# Substitutions in an antibody Fv against a bacterial plasmid stabilization system family protein

The target was a bacterial plasmid stabilization system family protein: MDFVVAPEARQDLIEIHNYISNDNPDAGARIIDDIFVAFAKLARRPNMGHLRHDLTTRNVRFWPVHSYLIIYDPNVVPIGIARVLSAYRDITKLME

The starting Fv, numbered sequentially along each chain, was: VH: QVQLQESGPGLVKPSETLSLTCTVSGFSINEAKWHWVRQAPGKGLEWLGVIGKDEVAFYNTPFTSRLTISVDTSKNQFSLKLSSVTAADTAVYYCARSTYEPSFHWGQGTLVTVSS VL: EIVLTQSPDFQSVTPKEKVTITCRASQSIVIHLHWYQQKPDQSPKLLIKHLPTSLSGIPSRFSGSGSGTDFTLTINSLEAEDAATYYCQQYLLPGTTFGQGTKLEIK

A model of the two together, with the target as the first chain:
Amino acid sequence: MDFVVAPEARQDLIEIHNYISNDNPDAGARIIDDIFVAFAKLARRPNMGHLRHDLTTRNVRFWPVHSYLIIYDPNVVPIGIARVLSAYRDITKLME
Amino acid sequence: QVQLQESGPGLVKPSETLSLTCTVSGFSINEAKWHWVRQAPGKGLEWLGVIGKDEVAFYNTPFTSRLTISVDTSKNQFSLKLSSVTAADTAVYYCARSTYEPSFHWGQGTLVTVSS
Amino acid sequence: EIVLTQSPDFQSVTPKEKVTITCRASQSIVIHLHWYQQKPDQSPKLLIKHLPTSLSGIPSRFSGSGSGTDFTLTINSLEAEDAATYYCQQYLLPGTTFGQGTKLEIK
């Protein structure tokens, strides 16, 4: 059950995995596992994440995992994973 | 030395629930990911699902409505329940362990036949 | 969903030949493709973990290569004991998938 990963979020995940795994393959796998566990938890409780009106006017919620932010649409079934971005990046620009 | 042993009935009637247990020896069940894979006679390997940290499970798409994987930490076991079985569910069922990547340490496999 | 398509499905081979088995992924995957050998009535055995890494105890005649969508297992000098079915496996998203298998038989 019960999340759909948008094409952009899938590409985000591939880039995260490759970036981390280049230095440490085990850490890359663990980070991706933790992110997918979070997707499953958000699917069960769609409103668990936070609105961030300081970052976007879109009706999406944010959930942190390690140094990454899951950005998702809680208002559809199954929930939509829109992006997974480093918290150190300029999220406002990347959300345009 | 990690050992995985599947157990359960070798014969299950159509429409009933197939139930298998994998007993884990030599390793704590809390520190790995635990998979079920099956292989119909003469066919290839088919991944069914996985259960990992916080008992979060993921299932292969065709099985999401029929499959439950669970963990019993007190017995160091994990289990599979597959409901509404048909002859197409006849297969050797393997349990398997992975930790930081999906390379598997396999059990010996157990044949389950679905027949009247 | 990622689909792995192996080629060929079946090959009859002569000892000492070089044998090549291919695995094509329906979308790009990075380095998480594994190869397994399975003999009749046995559990699969891991041959190549996380390309290009070979495992301890695996004969040097086995090698893996490839990236993106196209991957290859090579047996450089086939031995009779290598008659088996071979599977590729990928891990990228929450699960794993296996190719349909390639059966090698000795002529």

Every structure and binding outcome here was predicted by computation, and none was measured.

## L:V30N

The first variant put asparagine in place of L:Val30, a CDR-L1 residue that rested against target Asn18 (H: and L: mark the heavy and light chains, and unprefixed residues belong to the target). For the L:V30N variant, predicted affinity improved greatly, and it became the working design.

L:Asn30 stayed against Asn18 and added a hydrogen bond, so an amide probably suited this polar neighbor better than valine's methyl groups. Elsewhere, H:Asp54 met Lys41, H:Glu101 made a backbone hydrogen bond to Asp26, and L:Gln27 hydrogen-bonded to Arg10, all of which may have contributed.

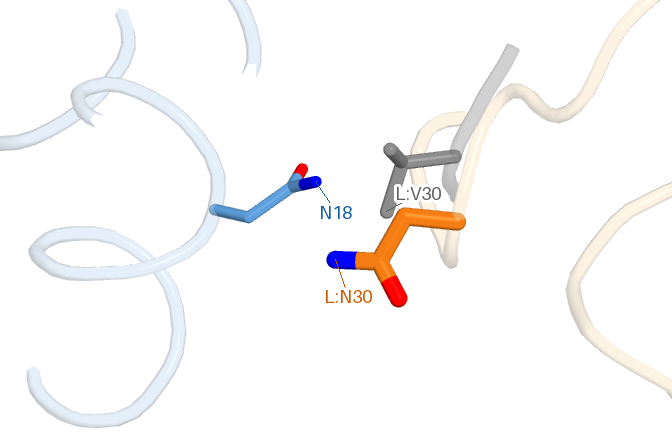
L:V30N is shown beside Asn18, with the old side chain in gray, the new one in orange and the target in blue. Here and below, any dashes link polar atoms that lie close in one sampled model; the description keeps to bonds found in a majority of the models.

## H:E101F

Phenylalanine replaced H:Glu101 in CDR-H3, which made a backbone hydrogen bond to Asp26 but also held a negative charge near that acid. In the presence of H:E101F, modeled binding appeared greatly diminished, and the substitution was dropped.

The ring lay against Pro25 and Asp26, while H:Tyr100 lost Ala29 and Asp33, and L:Leu93 lost Ile14. Its bulk likely disturbed the fit enough to outweigh any relief of charge repulsion.

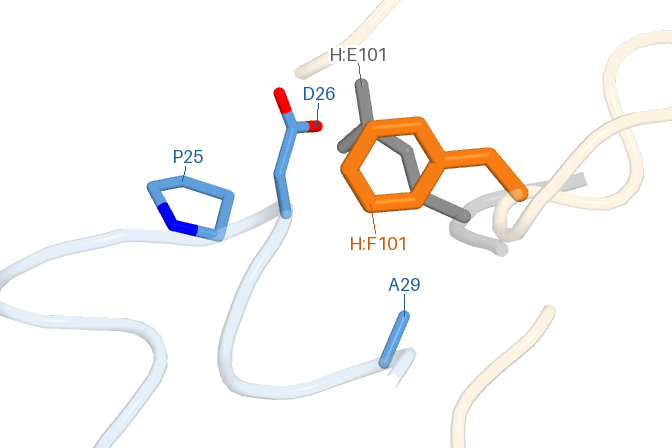
H:E101F is shown with target Pro25, Asp26 and Ala29.

## H:E101T, L:P94N and L:G95F

Here H:Glu101, next to Asp26, became threonine. In CDR-L3, asparagine replaced L:Pro94, which touched Ile32 and Phe36, and phenylalanine replaced L:Gly95, which had no consistent contact. Against the working design, this variant won on predicted affinity, and all three substitutions were carried forward.

H:Thr101 fitted against Pro25, Asp26 and Ala29 and hydrogen-bonded to Asp26. L:Asn94 touched Ala29 and Ile32 and bonded to the Ala29 backbone, while L:Phe95 took over the Phe36 contact. Removing a repelling charge without adding bulk and pairing two aromatic rings were both plausible benefits, but their shares could not be separated.

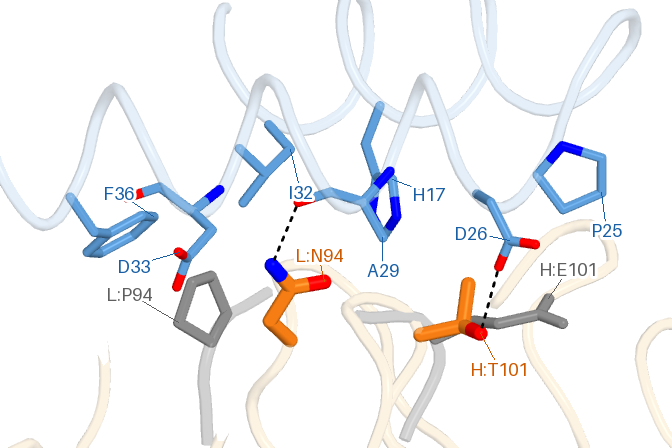
H:E101T and L:P94N are shown among target His17, Pro25, Asp26, Ala29, Ile32, Asp33 and Phe36.

## H:T101G and L:L92G

Glycine replaced both H:Thr101, which contacted Pro25, Asp26 and Ala29, and L:Leu92, which leaned on Ile14. In the prediction, this variant looked like a far worse binder than the working design and was set aside.

It could not be placed reliably on the target, so there were no new contacts to interpret. Removing both side chains probably cost packing and made two binding loops more flexible.

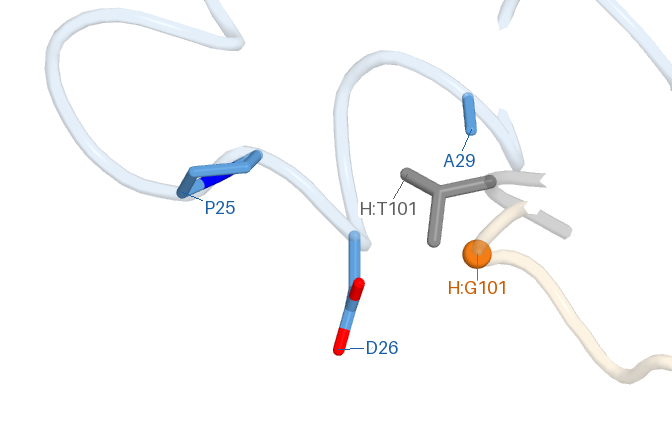
H:T101G is shown near target Pro25, Asp26 and Ala29.

## H:V56F

H:Val56 in CDR-H2, which touched Val37, was enlarged to phenylalanine. Once H:V56F was in the sequence, expected affinity was about unchanged, so valine stayed.

The ring reached Val37, Ala40, Lys41 and Arg44, but H:Asp54 no longer lay against Lys41. The gain and loss may have canceled, or extra coverage here may have been worth little.

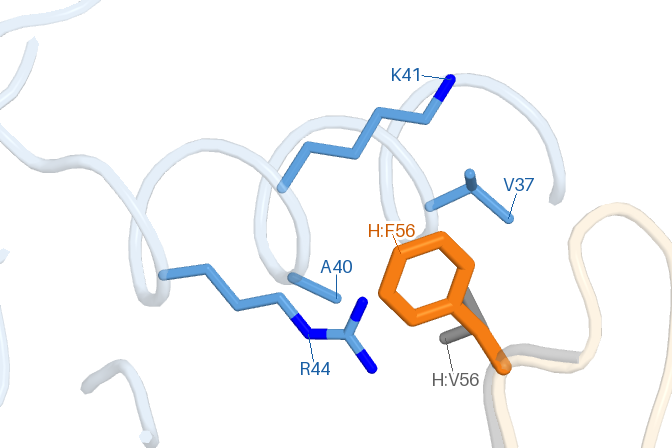
H:V56F is shown alongside target Val37, Ala40, Lys41 and Arg44.

## L:N30Y and L:H32P

Tyrosine replaced L:Asn30, by then hydrogen-bonded to Asn18 and Asn22, and proline replaced L:His32, which lay against His17 and bonded to Asn18. The pair appeared to impair modeled binding severely and was not kept.

L:Tyr30 sat against Ser21 and Asn22, and L:Pro32 against Pro25, without the earlier hydrogen bonds. Other contacts shifted too: L:Ile31 moved from Ser21 to His17, and H:Thr101 lost Ala29. A large ring and a backbone-restricting proline may together have changed how CDR-L1 met the target helix.

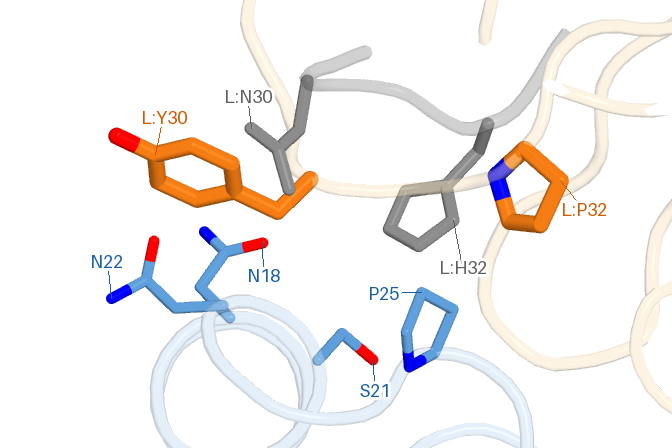
L:N30Y and L:H32P are shown with target Asn18, Ser21, Asn22 and Pro25, with the old binder laid onto the new pose.

## L:H32N

This variant changed only L:His32, the partner of His17 and Asn18, to asparagine. For L:H32N, computed affinity declined, and histidine was retained.

L:Asn32 only grazed His17, Asn18 and Ser21, and neighboring L:Asn30 lost its bond to Asn18. New CDR-L3 contacts with His17, Asp33 and Phe36 did not compensate. Polarity alone was apparently insufficient, perhaps because histidine supplied both a ring for packing and a nitrogen for hydrogen bonding.

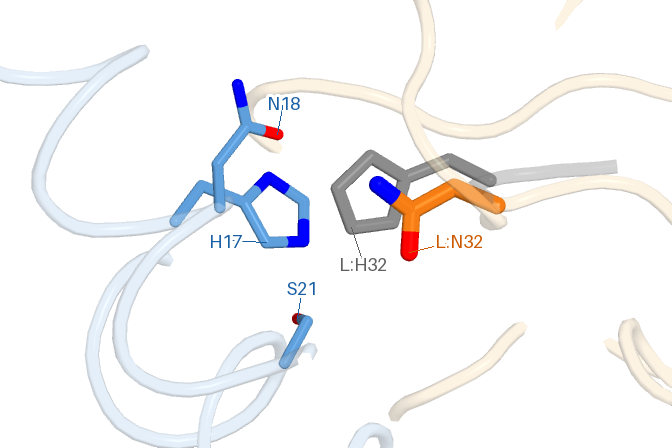
L:H32N is shown beside target His17, Asn18 and Ser21.

## H:K33Y and L:N30Y

Tyrosines replaced H:Lys33 in CDR-H1, which formed a salt bridge with Asp33, and L:Asn30, which bonded to Asn18 and Asn22. With both present, predicted binding appeared much weaker, and the working design stood.

The model gave no dependable arrangement for this complex. A neutral tyrosine could not preserve the salt bridge, and the other ring may have fitted poorly among the target's amides, but neither substitution was tested alone.

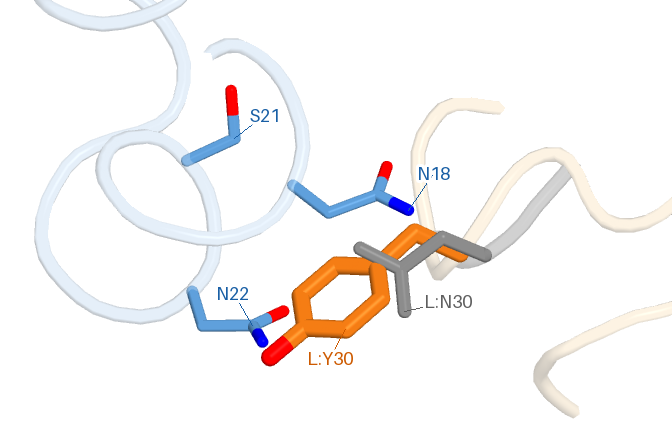
L:N30Y is shown with target Asn18, Ser21 and Asn22, with the variant laid onto the earlier design's pose.

## H:K33R, L:H32F and L:N94Q

Arginine replaced H:Lys33 opposite Asp33, and phenylalanine replaced L:His32 beside His17 and Asn18. Glutamine replaced L:Asn94, which touched Ile32 and bonded to the Ala29 backbone. Against the working design, the variant lost on predicted affinity and was discarded.

H:Arg33 preserved the salt bridge. L:Phe32 touched His17, Ser21 and Pro25 but offered no hydrogen bond to Asn18. L:Gln94 turned to Asp33 and Phe36, while L:Phe95 lost Phe36 and L:Asn30 lost its bond to Asn22. The missing CDR-L1 bonds or the longer amide displacing L:Phe95 could each have contributed.

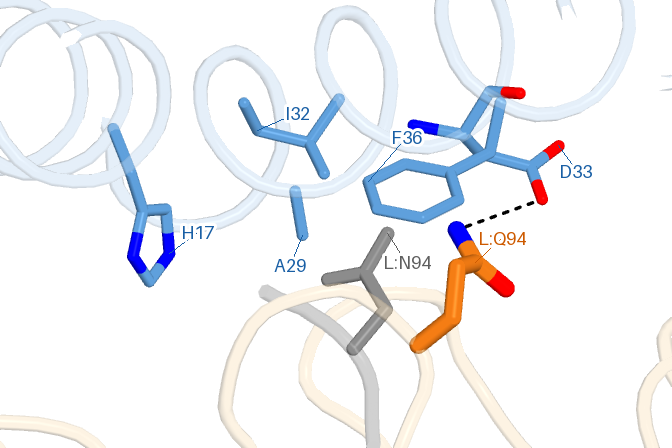
L:N94Q is shown among target His17, Ala29, Ile32, Asp33 and Phe36.

## H:T101S, L:N30S and L:H32F

Serines replaced H:Thr101, which contacted Pro25, Asp26 and Ala29, and L:Asn30, which bonded to Asn18 and Asn22. L:His32, beside His17 and Asn18, again became phenylalanine. The variant was predicted to be a much poorer binder than the working design, and nothing was carried forward.

H:Ser101 kept only the hydrogen bond to Asp26, L:Ser30 scarcely reached Asn18, and L:Phe32 lay against His17, Ser21 and Pro25. L:Asn94 also left Ala29 and Ile32 for Phe36. The shorter side chains and the loss of hydrogen bonding to Asn18 probably loosened the fit in several places at once.

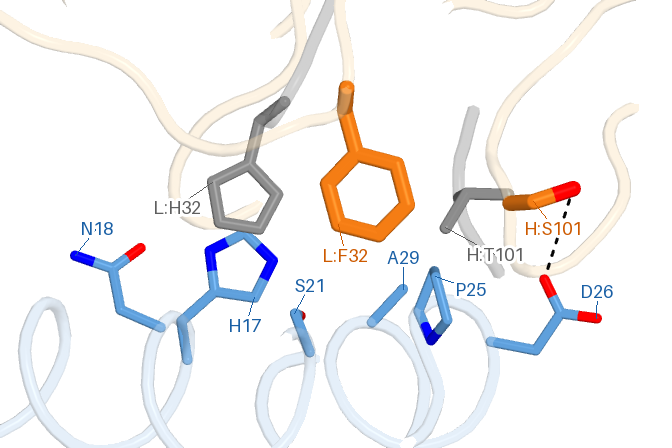
L:H32F and H:T101S are shown with target His17, Asn18, Ser21, Pro25, Asp26 and Ala29.

## H:P102L and L:L51K

Leucine replaced H:Pro102 in CDR-H3, and lysine replaced L:Leu51 in CDR-L2. Neither original residue touched the target consistently. Once both substitutions were in the sequence, expected affinity was higher, and this became the working design.

L:Lys51 hydrogen-bonded to the Asn22 backbone, and L:Tyr91 gained contact with His17. H:Leu102 still had no stable partner, though it may have altered the loop's shape. The lysine's bond was a plausible contributor but was not isolated. The gain came despite H:Thr101 losing Ala29 and its bond to Asp26, and L:Asn30 losing its bond to Asn18, which suggested that those interactions were not indispensable.

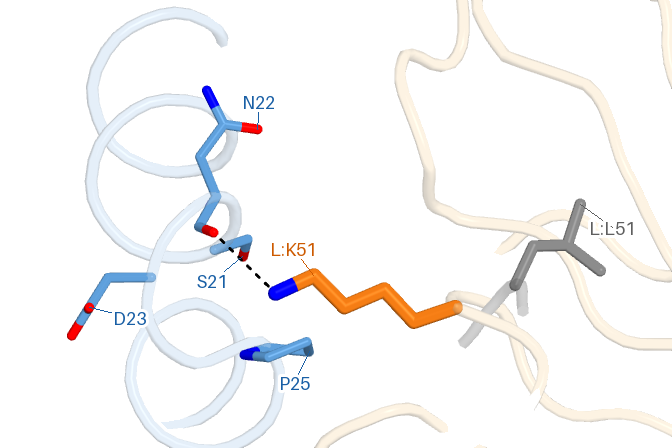
L:L51K is shown near target Ser21, Asn22, Asp23 and Pro25.

## H:K33S and H:Y100N

Serine replaced H:Lys33, the salt-bridge partner of Asp33, and asparagine replaced H:Tyr100, which lay across Ala29, Arg30 and Asp33. Together they appeared to impair computed binding, so both were rejected.

H:Ser33 made no lasting contact, and H:Asn100 touched only Asp26. The likely cost was losing both a charge pair and a broad aromatic surface on the same stretch of helix.

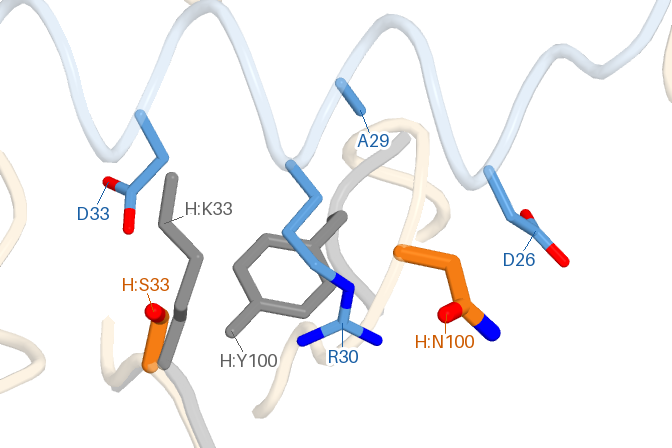
H:Y100N and H:K33S are shown with target Asp26, Ala29, Arg30 and Asp33.

## H:K53R

H:Lys53 in CDR-H2, which formed a salt bridge with Asp34, became arginine. For the H:K53R variant, predicted affinity held roughly steady, and lysine remained.

H:Arg53 bridged to both Asp33 and Asp34, while H:Val56 lost Val37. Either positive side chain seemed adequate, perhaps because H:Lys33 already paired with Asp33.

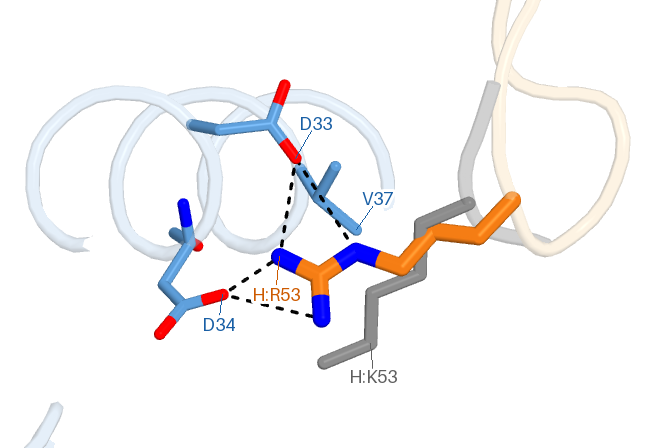
H:K53R is shown beside target Asp33, Asp34 and Val37.

## H:D54T

Threonine replaced H:Asp54, which lay against Lys41 and formed a salt bridge with it. In the presence of H:D54T, modeled binding appeared essentially unaffected, and the working design kept aspartate.

H:Thr54 merely brushed Val37, and H:Val56 lost its contact there. These losses did not explain the tie, although a salt bridge can be worth little if water solvates both partners well.

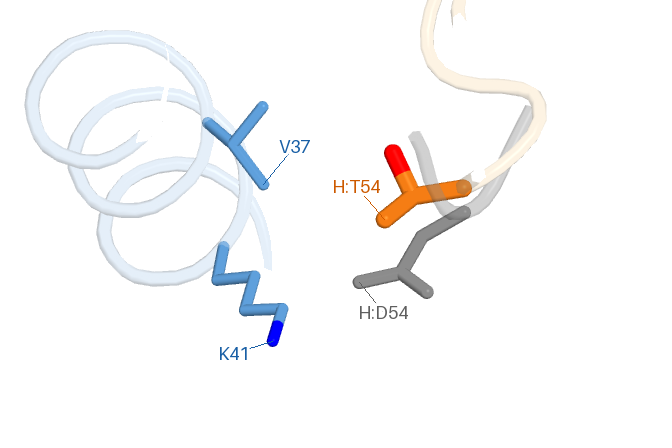
H:D54T is shown with target Val37 and Lys41.

## L:Q27E, L:N30D and L:Y91L

Acids replaced L:Gln27, which hydrogen-bonded to Arg10, and L:Asn30, which rested on Asn18. Leucine replaced L:Tyr91, which touched His17. This variant lost to the working design on predicted affinity and was not adopted.

L:Glu27 formed a salt bridge with Arg10 and L:Asp30 stayed against Asn18, but L:Leu91 hardly reached His17. L:Asn94 also traded Ile32 and its Ala29 backbone bond for Asp33. Weaker packing, or the cost of placing a charge against neutral Asn18, may have outweighed the new salt bridge.

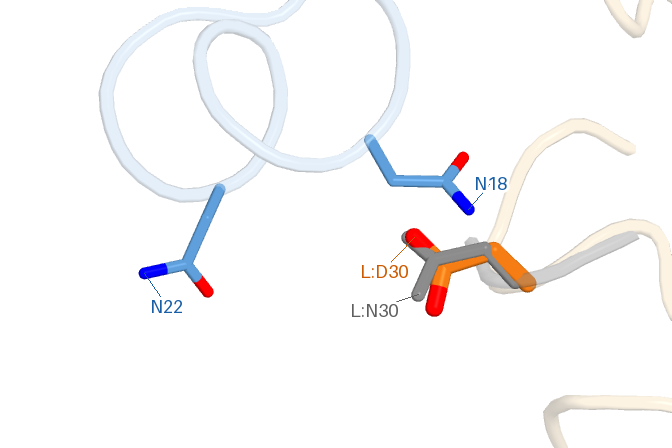
L:N30D is shown near target Asn18 and Asn22.

## L:L93R

Arginine replaced L:Leu93, which nestled among Arg10, Leu13, Ile14 and His17 and made a backbone hydrogen bond to His17. In the model, L:L93R looked like a far worse binder than the working design, so leucine stayed.

No trustworthy bound structure emerged. Most likely, a long, positive side chain was poorly tolerated on a largely hydrophobic patch bordered by Arg10.

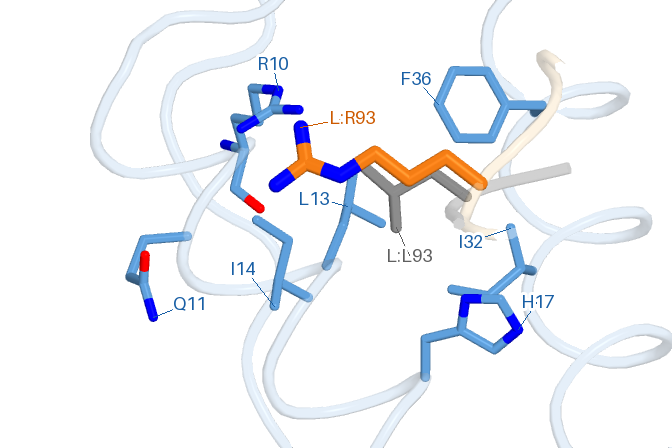
L:L93R is shown with target Arg10, Gln11, Leu13, Ile14, His17, Ile32 and Phe36, with the variant laid onto the earlier design's pose.

## L:V30N, H:E101T, L:P94N, L:G95F, H:P102L and L:L51K together

The best design overall carried these six substitutions. It had a confidently modeled interface and was predicted to bind far better than the start.

Its sequence was: VH: QVQLQESGPGLVKPSETLSLTCTVSGFSINEAKWHWVRQAPGKGLEWLGVIGKDEVAFYNTPFTSRLTISVDTSKNQFSLKLSSVTAADTAVYYCARSTYTLSFHWGQGTLVTVSS VL: EIVLTQSPDFQSVTPKEKVTITCRASQSINIHLHWYQQKPDQSPKLLIKHKPTSLSGIPSRFSGSGSGTDFTLTINSLEAEDAATYYCQQYLLNFTTFGQGTKLEIK

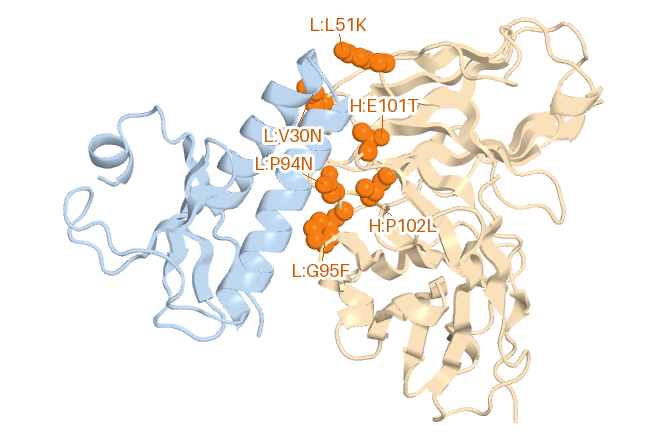
The whole final complex is shown with the target in pale blue, the binder in pale orange and the side chains that differ from the start as orange spheres.

## What the predictions favored against this target

On the light chain, the predictions favored hydrophobic CDR-L3 side chains: L:Leu93 against Leu13 and Ile14, L:Leu92 against Ile14, and L:Phe95 joining H:Phe58 at Phe36. Around His17 and Asn18, they favored a neutral amide at L:Asn30, a hydrogen-bonding ring at L:His32 and an aromatic at L:Tyr91. L:Asn94 and L:Lys51 supplied hydrogen bonds to the target backbone.

On the heavy chain, they favored positive charges at H:Lys33 and H:Lys53 facing Asp33 and Asp34, a broad ring at H:Tyr100, and compact, neutral H:Thr101 beside Pro25 and Asp26. Many preferences on both chains came from combined substitutions, so the clearest individual support was for L:Asn30, L:His32 and L:Leu93.

The predictions argued against arginine in place of L:Leu93, a bulky ring in place of H:Thr101, and shrinking L:His32 to asparagine. Combinations that cut contacting side chains down to glycine or serine, or included L:N30Y, also fared poorly. Changes at H:Lys53, H:Asp54 and H:Val56 were tolerated, but extra contacts in CDR-H2 brought no clear predicted gain.